# Substitutions in a minibinder against an archaeal adenylyltransferase

Target, nicotinamide-nucleotide adenylyltransferase from unclassified Candidatus Altiarchaeales: MTKRGLVVGRFQPFHFGHMKFIEWVANDINYLIIGIGSSQESHTLNNPFSASERRDMIKKSLGTKIRYEIVEIPDVNDDSRWISHVEDICPAFDLVYTNGEKEKRLFSNRGYSVKSTPFFNKKQYSGTEIRNRMIDNRHWMDLVPQGTIDVLESIDGAGRVRRLYESYTYRD

Starting minibinder, 69 residues: MTKREQFAEAVKILRKNGTPENLEKAKEAAEALEGSVDEYEYIADKLNGAVFLGSKSALDEALEYVDSL

Backbone model:
């Protein structure tokens, strides 16, 4: 019997916090749907990487031990429609794995079983911290898997983040 | 104090004095809240915007976001 799980995240960029969470989920299910949220966002200070680049980070970082597929989920500005939006885009899933308070509420109200995991250090393992280190020229590569490093090096990802930061500071 | 109240207090302090120490304490208070890393990231990005980019609305947006969770 195949159990299909859903995980949604921005992955800006894909980091060890995400990888640890996915590895925990993979112990509980047979097939994982990984939703890239805010998939329409790219080249902004808080969302610098395209959905395609984020997809590549995930693919290069996950081994073949996990059966999964990646789905791109654009934003909708209406919580009441977001669940239907996810259902329309994603293949069928049985379980949702999230620590998100909003996701827990929305999916549980729709009737899904929702599972959460003990926290990892989400201040250290966060896209915010990683992007901040890129801006400050502090070491960030220990926070992300090699697959993320490979993509970021190929696109000069840290340079992109730094240039975006400089652009925003001159706009105000 | 609840975790949300602790966060609101940390934001109040940060609004008055935007030092690196107060930014870090606000991020620690945000980390202590229930929620995903993505929810934390939204909050932390707003805190950074207030301190480093001079965004006048960012702290209010962070507080409103936490209240909506």
């Amino acid at each position: 019997m195949t159990k299909r799980g859903l995980v949604v995240g921005r992955f800006q960029p894909f980091h060890f916090g995400h990888m640890k969470f996915i590895e925990w989920v993979a112990n509980d299910i047979n097939y994982l749907i990984i939703g890239i949220g805010s998939s329409q966002e790219s080249h902004t200070l808080n969302n610098p990487f395209s959905a395609s680049e984020r997809r590549d980070m995930i693919k290069k970082s996950l081994g073949t031990k996990i059966r999964y597929e990646i789905v791109e989920i654009p934003d909708v500005n209406d919580d009441s429609r977001w669940i239907s939006h996810v259902e329309d885009i994603c293949p069928a899933f049985d379980l949702v794995y999230t620590n998100g308070e909003k996701e827990k509420r929305l999916f549980s109200n729709r009737g899904y079983s929702v599972k959460s995991t003990p926290f990892f250090n989400k201040k250290q393992y966060s896209g915010t911290e990683i992007r901040n280190r890129m801006i400050d020229n502090r070491h960030w590569m220990d926070l992300v898997p090699q697959g993320t490093i490979d993509v970021l090096e190929s696109i000069d990802g840290a340079g992109r983040v730094r240039r975006l930061y400089e652009s925003y500071t001159y706009r105000d | 104090m609840t975790k949300r109240e602790q966060f609101a207090e940390a934001v109040k302090i940060l609004r008055k004095n935007g030092t690196p120490e107060n930014l870090e304490k606000a991020k620690e208070a945000a980390e202590a809240l229930e929620g995903s890393v993505d929810e934390y990231e939204y909050i932390a990005d707003k805190l950074n915007g207030a301190v480093f980019l001079g965004s006048k609305s960012a702290l209010d947006e962070a507080l409103e976001y936490v209240d909506s969770l």

The site consisted largely of target loops and was rich in positive charge. The binder's third helix lay against target Gly9, Arg10, Gly100 to Lys102, Ser126 to Thr128 and Arg131, and reached target Tyr165 at its far end. Its second helix faced target Lys122 and Lys123.

All structures and binding outcomes were computed, not measured. Each candidate was made from the best design so far, the incumbent, and compared with it; substitutions were carried forward only where stated. Residues belong to the binder unless assigned to the target.

## 1. p.Tyr40Glu/p.Leu53His

In the third helix, Tyr40 rested against target Lys122, Lys123 and Ser126, and Leu53 against target Tyr165. With glutamate and histidine in their places, the candidate ranked far worse and had no reliable pose. Losing the aromatic surface beside the lysines was a plausible cause, although the substitutions were not separated.

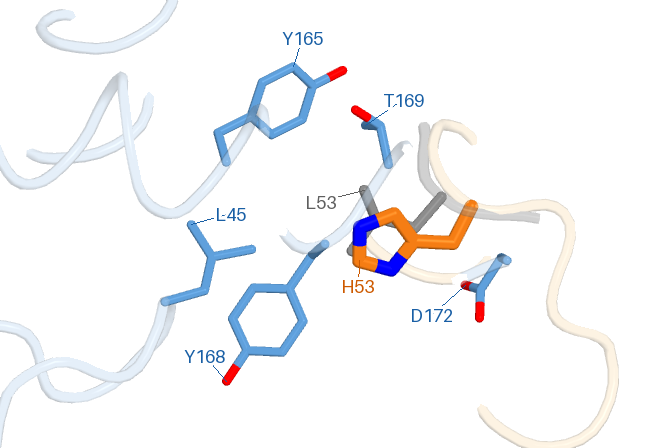
p.Leu53His overlaid on the incumbent's pose, with the old side chain gray, the new one orange, and target Leu45, Tyr165, Tyr168, Thr169 and Asp172 blue. These views use one predicted model apiece and draw its polar contacts as dashes; the discussion ignores those that don't recur across predictions.

## 2. p.Glu31Val/p.Val37Asn/p.Leu53Phe

Glu31, in the second helix, hydrogen-bonded to the backbone of target Lys122 and Lys123. In the third, Val37 touched target Lys122 and Ser126, and Leu53 target Tyr165. Predicted affinity fell. Val31 lacked the hydrogen bonds and Asn37 only grazed the target, losses that may have outweighed Phe53's added contact with target Leu45.

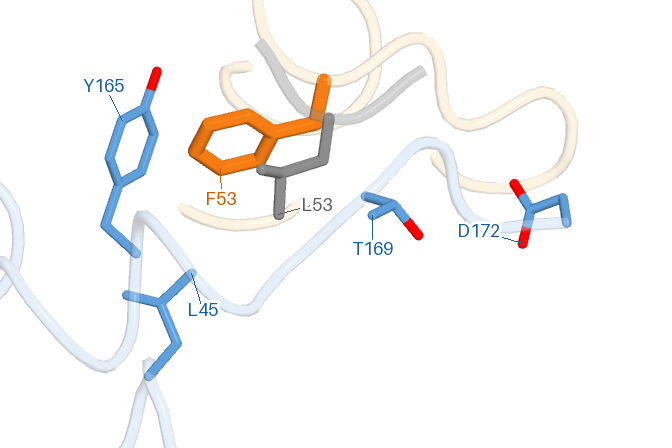
p.Leu53Phe beside target Leu45, Tyr165, Thr169 and Asp172.

## 3. p.Glu31Trp/p.Glu41Lys

Glu31 held the backbone of the target's lysine pair, while Glu41, in the third helix, formed a salt bridge with target Arg10 and a hydrogen bond to the backbone of target Gly127. Replacing both was predicted to be very harmful, and the binder could not be placed with confidence. Lysine may have been repelled by the arginine, and tryptophan could not accept hydrogen bonds as glutamate did.

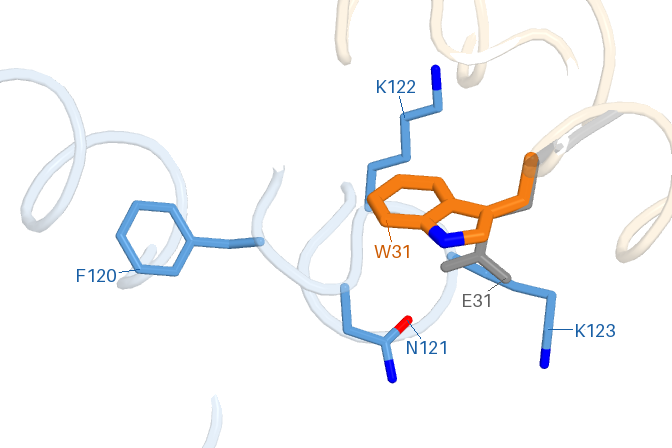
p.Glu31Trp overlaid on the incumbent's pose, near target Phe120 to Lys123.

## 4. p.Glu31Val/p.Leu33Val/p.Asp38Pro

Glu31 and the backbone of Leu33 both hydrogen-bonded to target Lys122. Asp38, early in the third helix, touched target Gly9 and bonded to the backbone of target Arg10. Predicted affinity dropped steeply, leaving no trustworthy complex. Removing two side chains that anchored the target backbone offered one explanation.

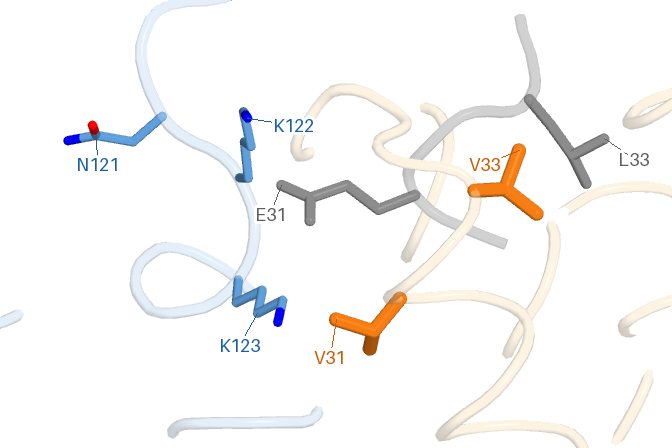
p.Glu31Val/p.Leu33Val beside target Asn121, Lys122 and Lys123.

## 5. p.Tyr40Gln

Only Tyr40, which lay on target Lys122, Lys123 and Ser126, was changed. The glutamine variant ranked far worse, and its placement was uncertain. A broad ring can support the hydrocarbon stems of lysines, and a smaller, flexible amide probably could not do the same.

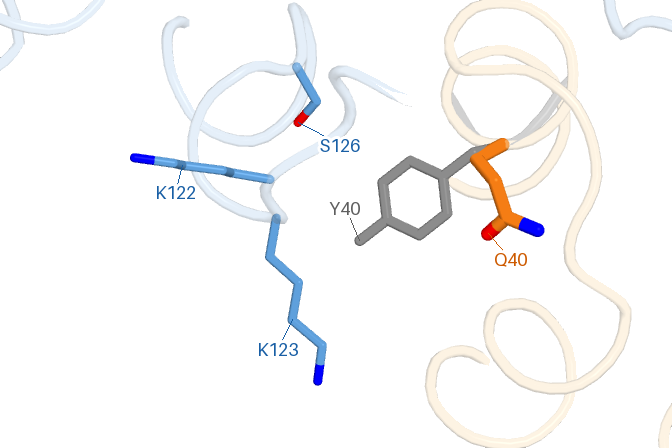
p.Tyr40Gln with target Lys122, Lys123 and Ser126.

## 6. p.Glu24Asp

Glu24, in the second helix, formed a salt bridge with target Lys123. Shortening it to aspartate raised predicted affinity, and this candidate became the incumbent. Asp24 kept the same bridge, so the contacts did not explain the gain.

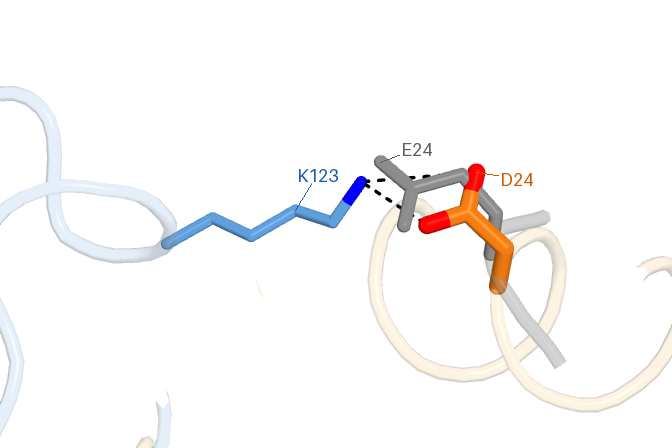
p.Glu24Asp facing target Lys123.

## 7. p.Lys27Glu/p.Tyr65Thr

Lys27, in the second helix, leaned on target Lys123; Tyr65, in the fourth, had no consistent target contact. Together the substitutions were predicted to be harmful, even though Glu27 added a salt bridge to that lysine. Thr65 also lacked a steady contact, and the interface gave no clear reason for the decline. Removing the tyrosine may have disturbed the binder's own packing.

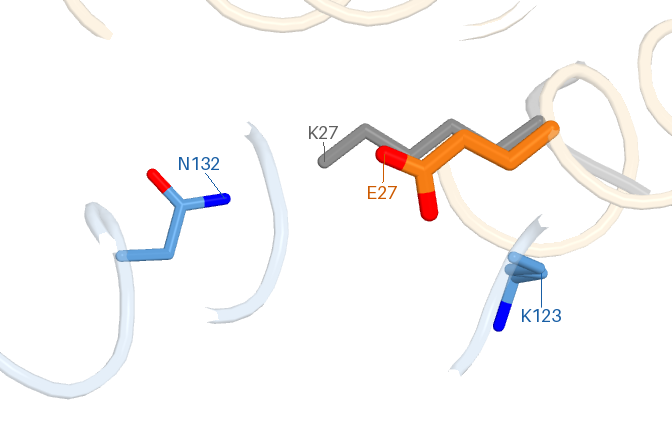
p.Lys27Glu with target Lys123 and Asn132.

## 8. p.Val37Tyr/p.Phe52Leu

Val37 now contacted target His15, Lys122 and Ser126, while Phe52, late in the same helix, only brushed target Tyr165 and Thr169. The candidate ranked better, and both substitutions were carried forward. Tyr37 lay against target His15, Gly17, His18 and Lys122, and Asp38 gained a salt bridge with target Arg10. Glu34 also lost its close approach to the like-charged target Glu101. Because Leu52 remained marginal, fuller packing at position 37 seemed the likelier contributor, though it was not tested alone.

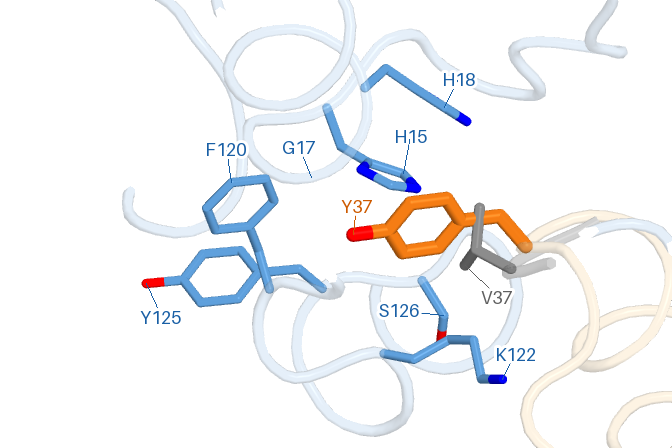
p.Val37Tyr among target His15, Gly17, His18, Phe120, Lys122, Tyr125 and Ser126.

## 9. p.Tyr37Trp/p.Glu41Leu/p.Ser68Tyr

Tyr37 sat by target His15 and His18, Glu41 paired with target Arg10, and Ser68, in the fourth helix, skimmed target Arg105. Predicted affinity fell sharply, and no dependable pose emerged. Leu41 could supply neither glutamate's charge nor its side-chain hydrogen bond, a likely cost that could not be separated from the other changes.

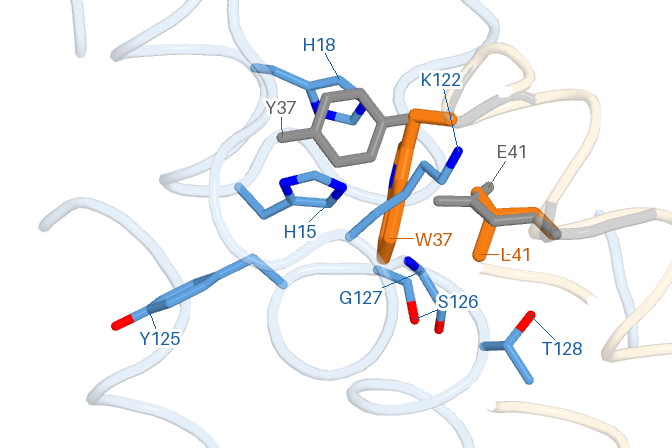
p.Tyr37Trp/p.Glu41Leu overlaid on the incumbent's pose, near target His15, His18, Lys122 and Tyr125 to Thr128.

## 10. p.Asp24Gln/p.Glu34Met/p.Tyr40Arg

Asp24 and Tyr40 both engaged target Lys123, and the loop residue Glu34 touched target Phe119. This combination ranked far below the incumbent, with no settled binding position. It removed an acid and put a positive charge beside the target's lysines, which probably compounded the loss of the ring.

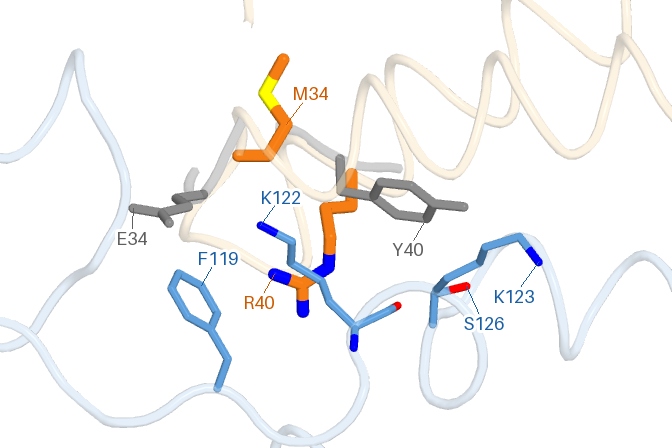
p.Glu34Met/p.Tyr40Arg overlaid on the incumbent's pose, near target Phe119, Lys122, Lys123 and Ser126.

## 11. p.Leu53Tyr

Leu53 rested on target Tyr165. Tyrosine was predicted to be harmless but of no clear benefit, and the incumbent was retained. The ring additionally reached target Leu45, while Asn48 lost a hydrogen bond to target Asn132; the two effects may have cancelled.

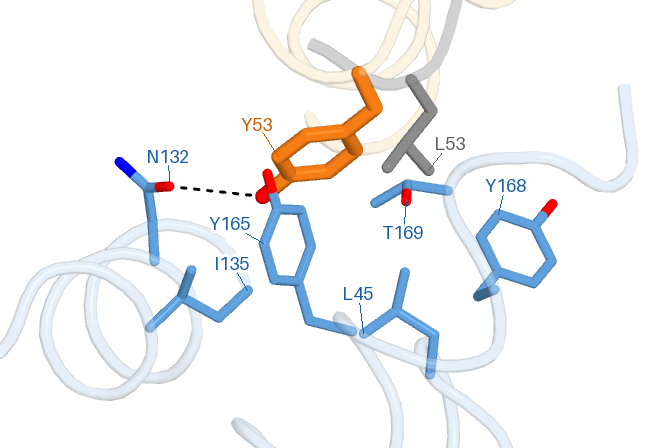
p.Leu53Tyr with target Leu45, Asn132, Ile135, Tyr165, Tyr168 and Thr169.

## 12. p.Glu39Asn/p.Tyr40Arg/p.Leu52Ile

Along the third helix, Glu39 hydrogen-bonded to the backbone of target Glu101 and Lys102, Tyr40 supported the target's lysine pair, and Leu52 scarcely met target Tyr165. A large fall in predicted affinity followed, without a reliable complex. Losing Tyr40 may have sufficed, as in candidate 5, so the effect of Asn39 remained unresolved.

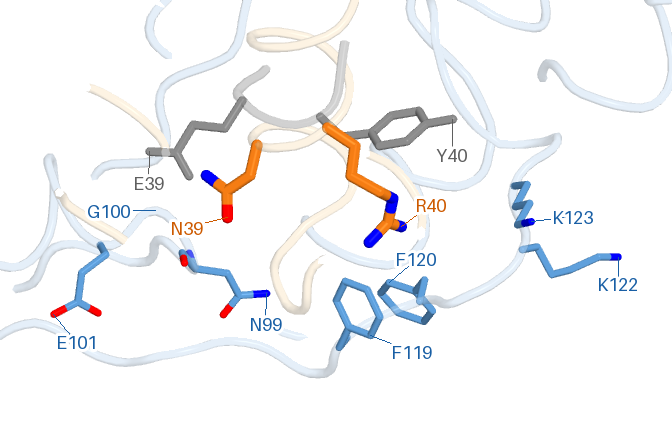
p.Glu39Asn/p.Tyr40Arg near target Asn99 to Glu101, Phe119, Phe120, Lys122 and Lys123.

## 13. p.Gly35Leu/p.Asp38Glu/p.Tyr40Gln

The backbone of Gly35, in the loop before the third helix, bonded to target Lys122, which Tyr40 also touched. Asp38 engaged target Gly9 and Arg10. The candidate ranked far worse and could not be positioned reliably. Gln40 had already done comparable damage alone, so little could be inferred about its companions.

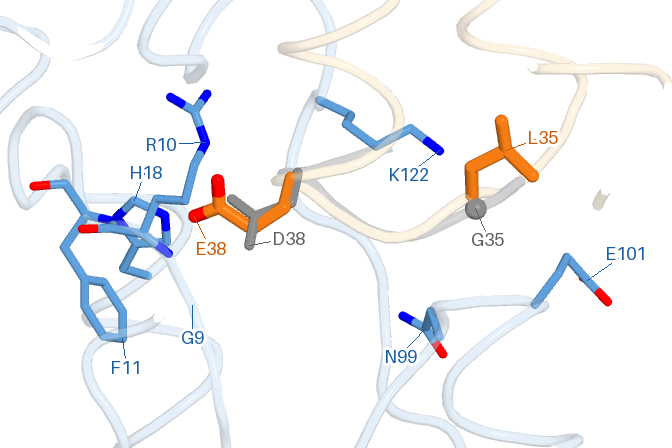
p.Gly35Leu/p.Asp38Glu overlaid on the incumbent's pose, with target residues including Gly9, Arg10, Asn99 and Lys122.

## 14. p.Glu31Lys/p.Tyr37Ile/p.Asn48Asp

Glu31 bonded to the backbone of the target's lysine pair, Tyr37 lay against target His15 and His18, and Asn48, midway along the third helix, bonded to target Asn132. The set was predicted to be strongly harmful and yielded no credible pose. Charge repulsion at position 31 and reduced packing at position 37 were both possible causes.

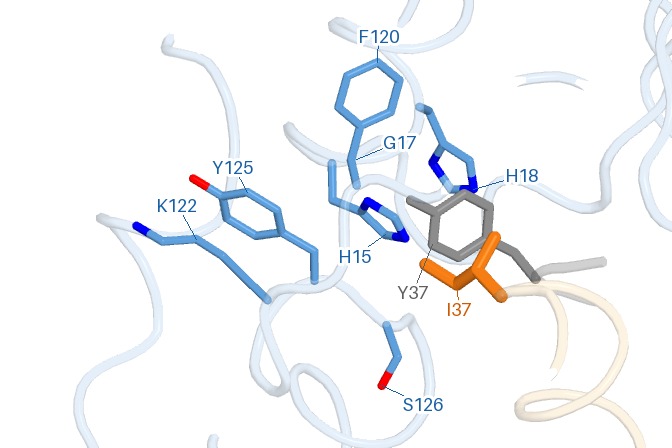
p.Tyr37Ile among target His15, Gly17, His18, Phe120, Lys122, Tyr125 and Ser126.

## 15. p.Asp38Gln

Asp38 touched target Gly9 and held target Arg10 through both a salt bridge and a hydrogen bond to its backbone. With glutamine, predicted affinity fell markedly. Gln38 still touched the arginine but made neither bond, and Tyr37 lost contact with target His18. New links from Glu41 to target His15 and from Asp45 to target Arg10 did not compensate, suggesting that this spot favored a short acid.

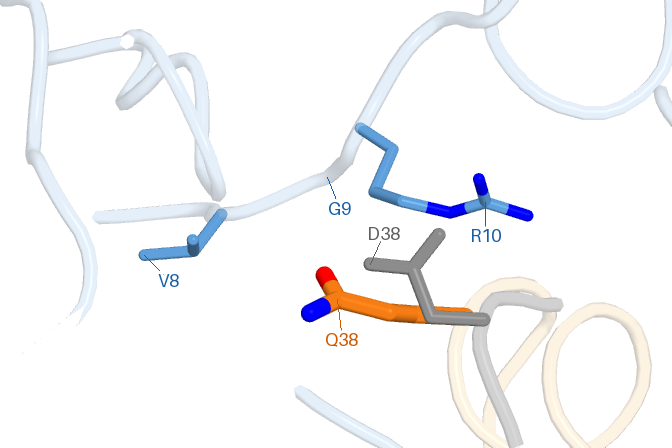
p.Asp38Gln beside target Val8, Gly9 and Arg10.

## 16. p.Asp45Asn

Asp45, in the third helix, touched target Asn46, hydrogen-bonded to target Thr128 and formed a salt bridge with target Arg131. Its neutral counterpart ranked far worse. Asn45 hydrogen-bonded to all of these residues, but the salt bridge passed to Glu41, and Asp38 lost contact with target Gly9. As side-chain size hardly changed, the missing charge was the probable cause.

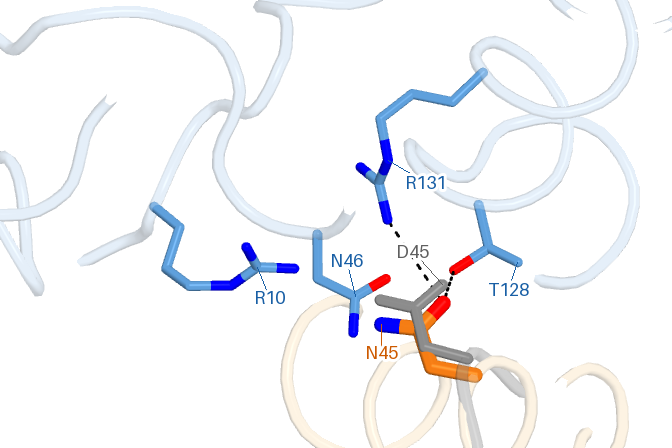
p.Asp45Asn with target Arg10, Asn46, Thr128 and Arg131.

## 17. p.Gly35Glu/p.Ala44Tyr

Gly35 bonded through its backbone to target Lys122, and Ala44, in the third helix, sat against target Thr128. Enlarging both greatly lowered predicted affinity and left the pose undetermined. The loop may have needed glycine's flexibility, or the tyrosine may have lacked room.

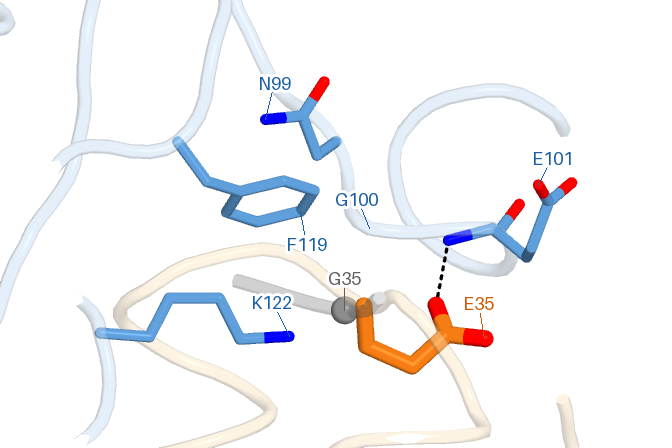
p.Gly35Glu near target Asn99 to Glu101, Phe119 and Lys122.

## 18. p.Glu28Asp/p.Tyr37Trp/p.Leu52Asn

Glu28, in the second helix, touched target Lys123; Tyr37 contacted target His15, Gly17, His18 and Lys122; and Leu52 grazed target Tyr165. Predicted affinity rose, and the candidate replaced the incumbent. Asp28 formed a salt bridge with target Lys123. Trp37 kept the tyrosine's contacts, added target Phe21, Phe120 and Ser126, and hydrogen-bonded to the backbone of target Tyr125, while Asn52 stayed peripheral. The larger ring and the new bridge could each have contributed. The result also suggested that tryptophan had not been the main liability in candidate 9.

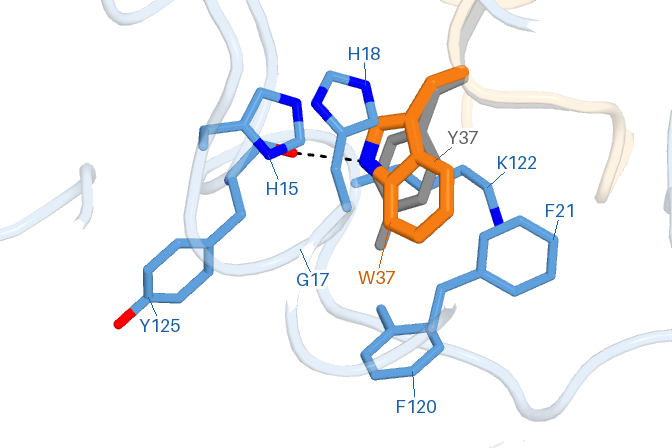
p.Tyr37Trp among target His15, Gly17, His18, Phe21, Phe120, Lys122 and Tyr125.

## The best design and what the predictions favored

Candidate 18 was the best overall and ranked far better than the starting design, from which it differed by p.Glu24Asp/p.Glu28Asp/p.Val37Trp/p.Phe52Asn.

Final sequence: MTKREQFAEAVKILRKNGTPENLDKAKDAAEALEGSWDEYEYIADKLNGAVNLGSKSALDEALEYVDSL

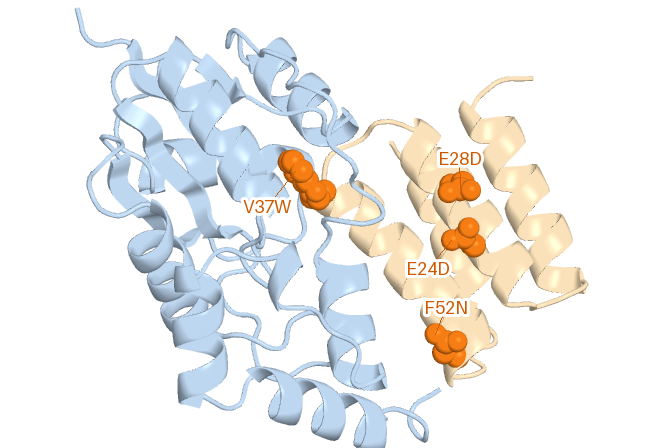
The final complex, with the target pale blue, the binder pale orange and side chains that differ from the start as orange spheres.

The predictions favored an acidic binder with two aromatic anchors on its third helix. Single substitutions gave the firmest support for Tyr40 against target Lys122 and Lys123, Asp38 at target Arg10, and Asp45 at target Arg131, and preferred aspartate to glutamate at position 24. Evidence from combined substitutions pointed to a large aromatic residue at position 37, filling the space by target His15, His18 and Phe21. It was also consistent with aspartate at 28, glutamates at 31, 39 and 41 to bond with the target backbone, and small residues at 35 and 44.

Position 52 appeared permissive, and position 53 accepted tyrosine without gain. The predictions argued against removing the Tyr40 ring, exchanging Asp38 or Asp45 for an amide and, less directly, placing positive charges beside the target's lysines and arginines.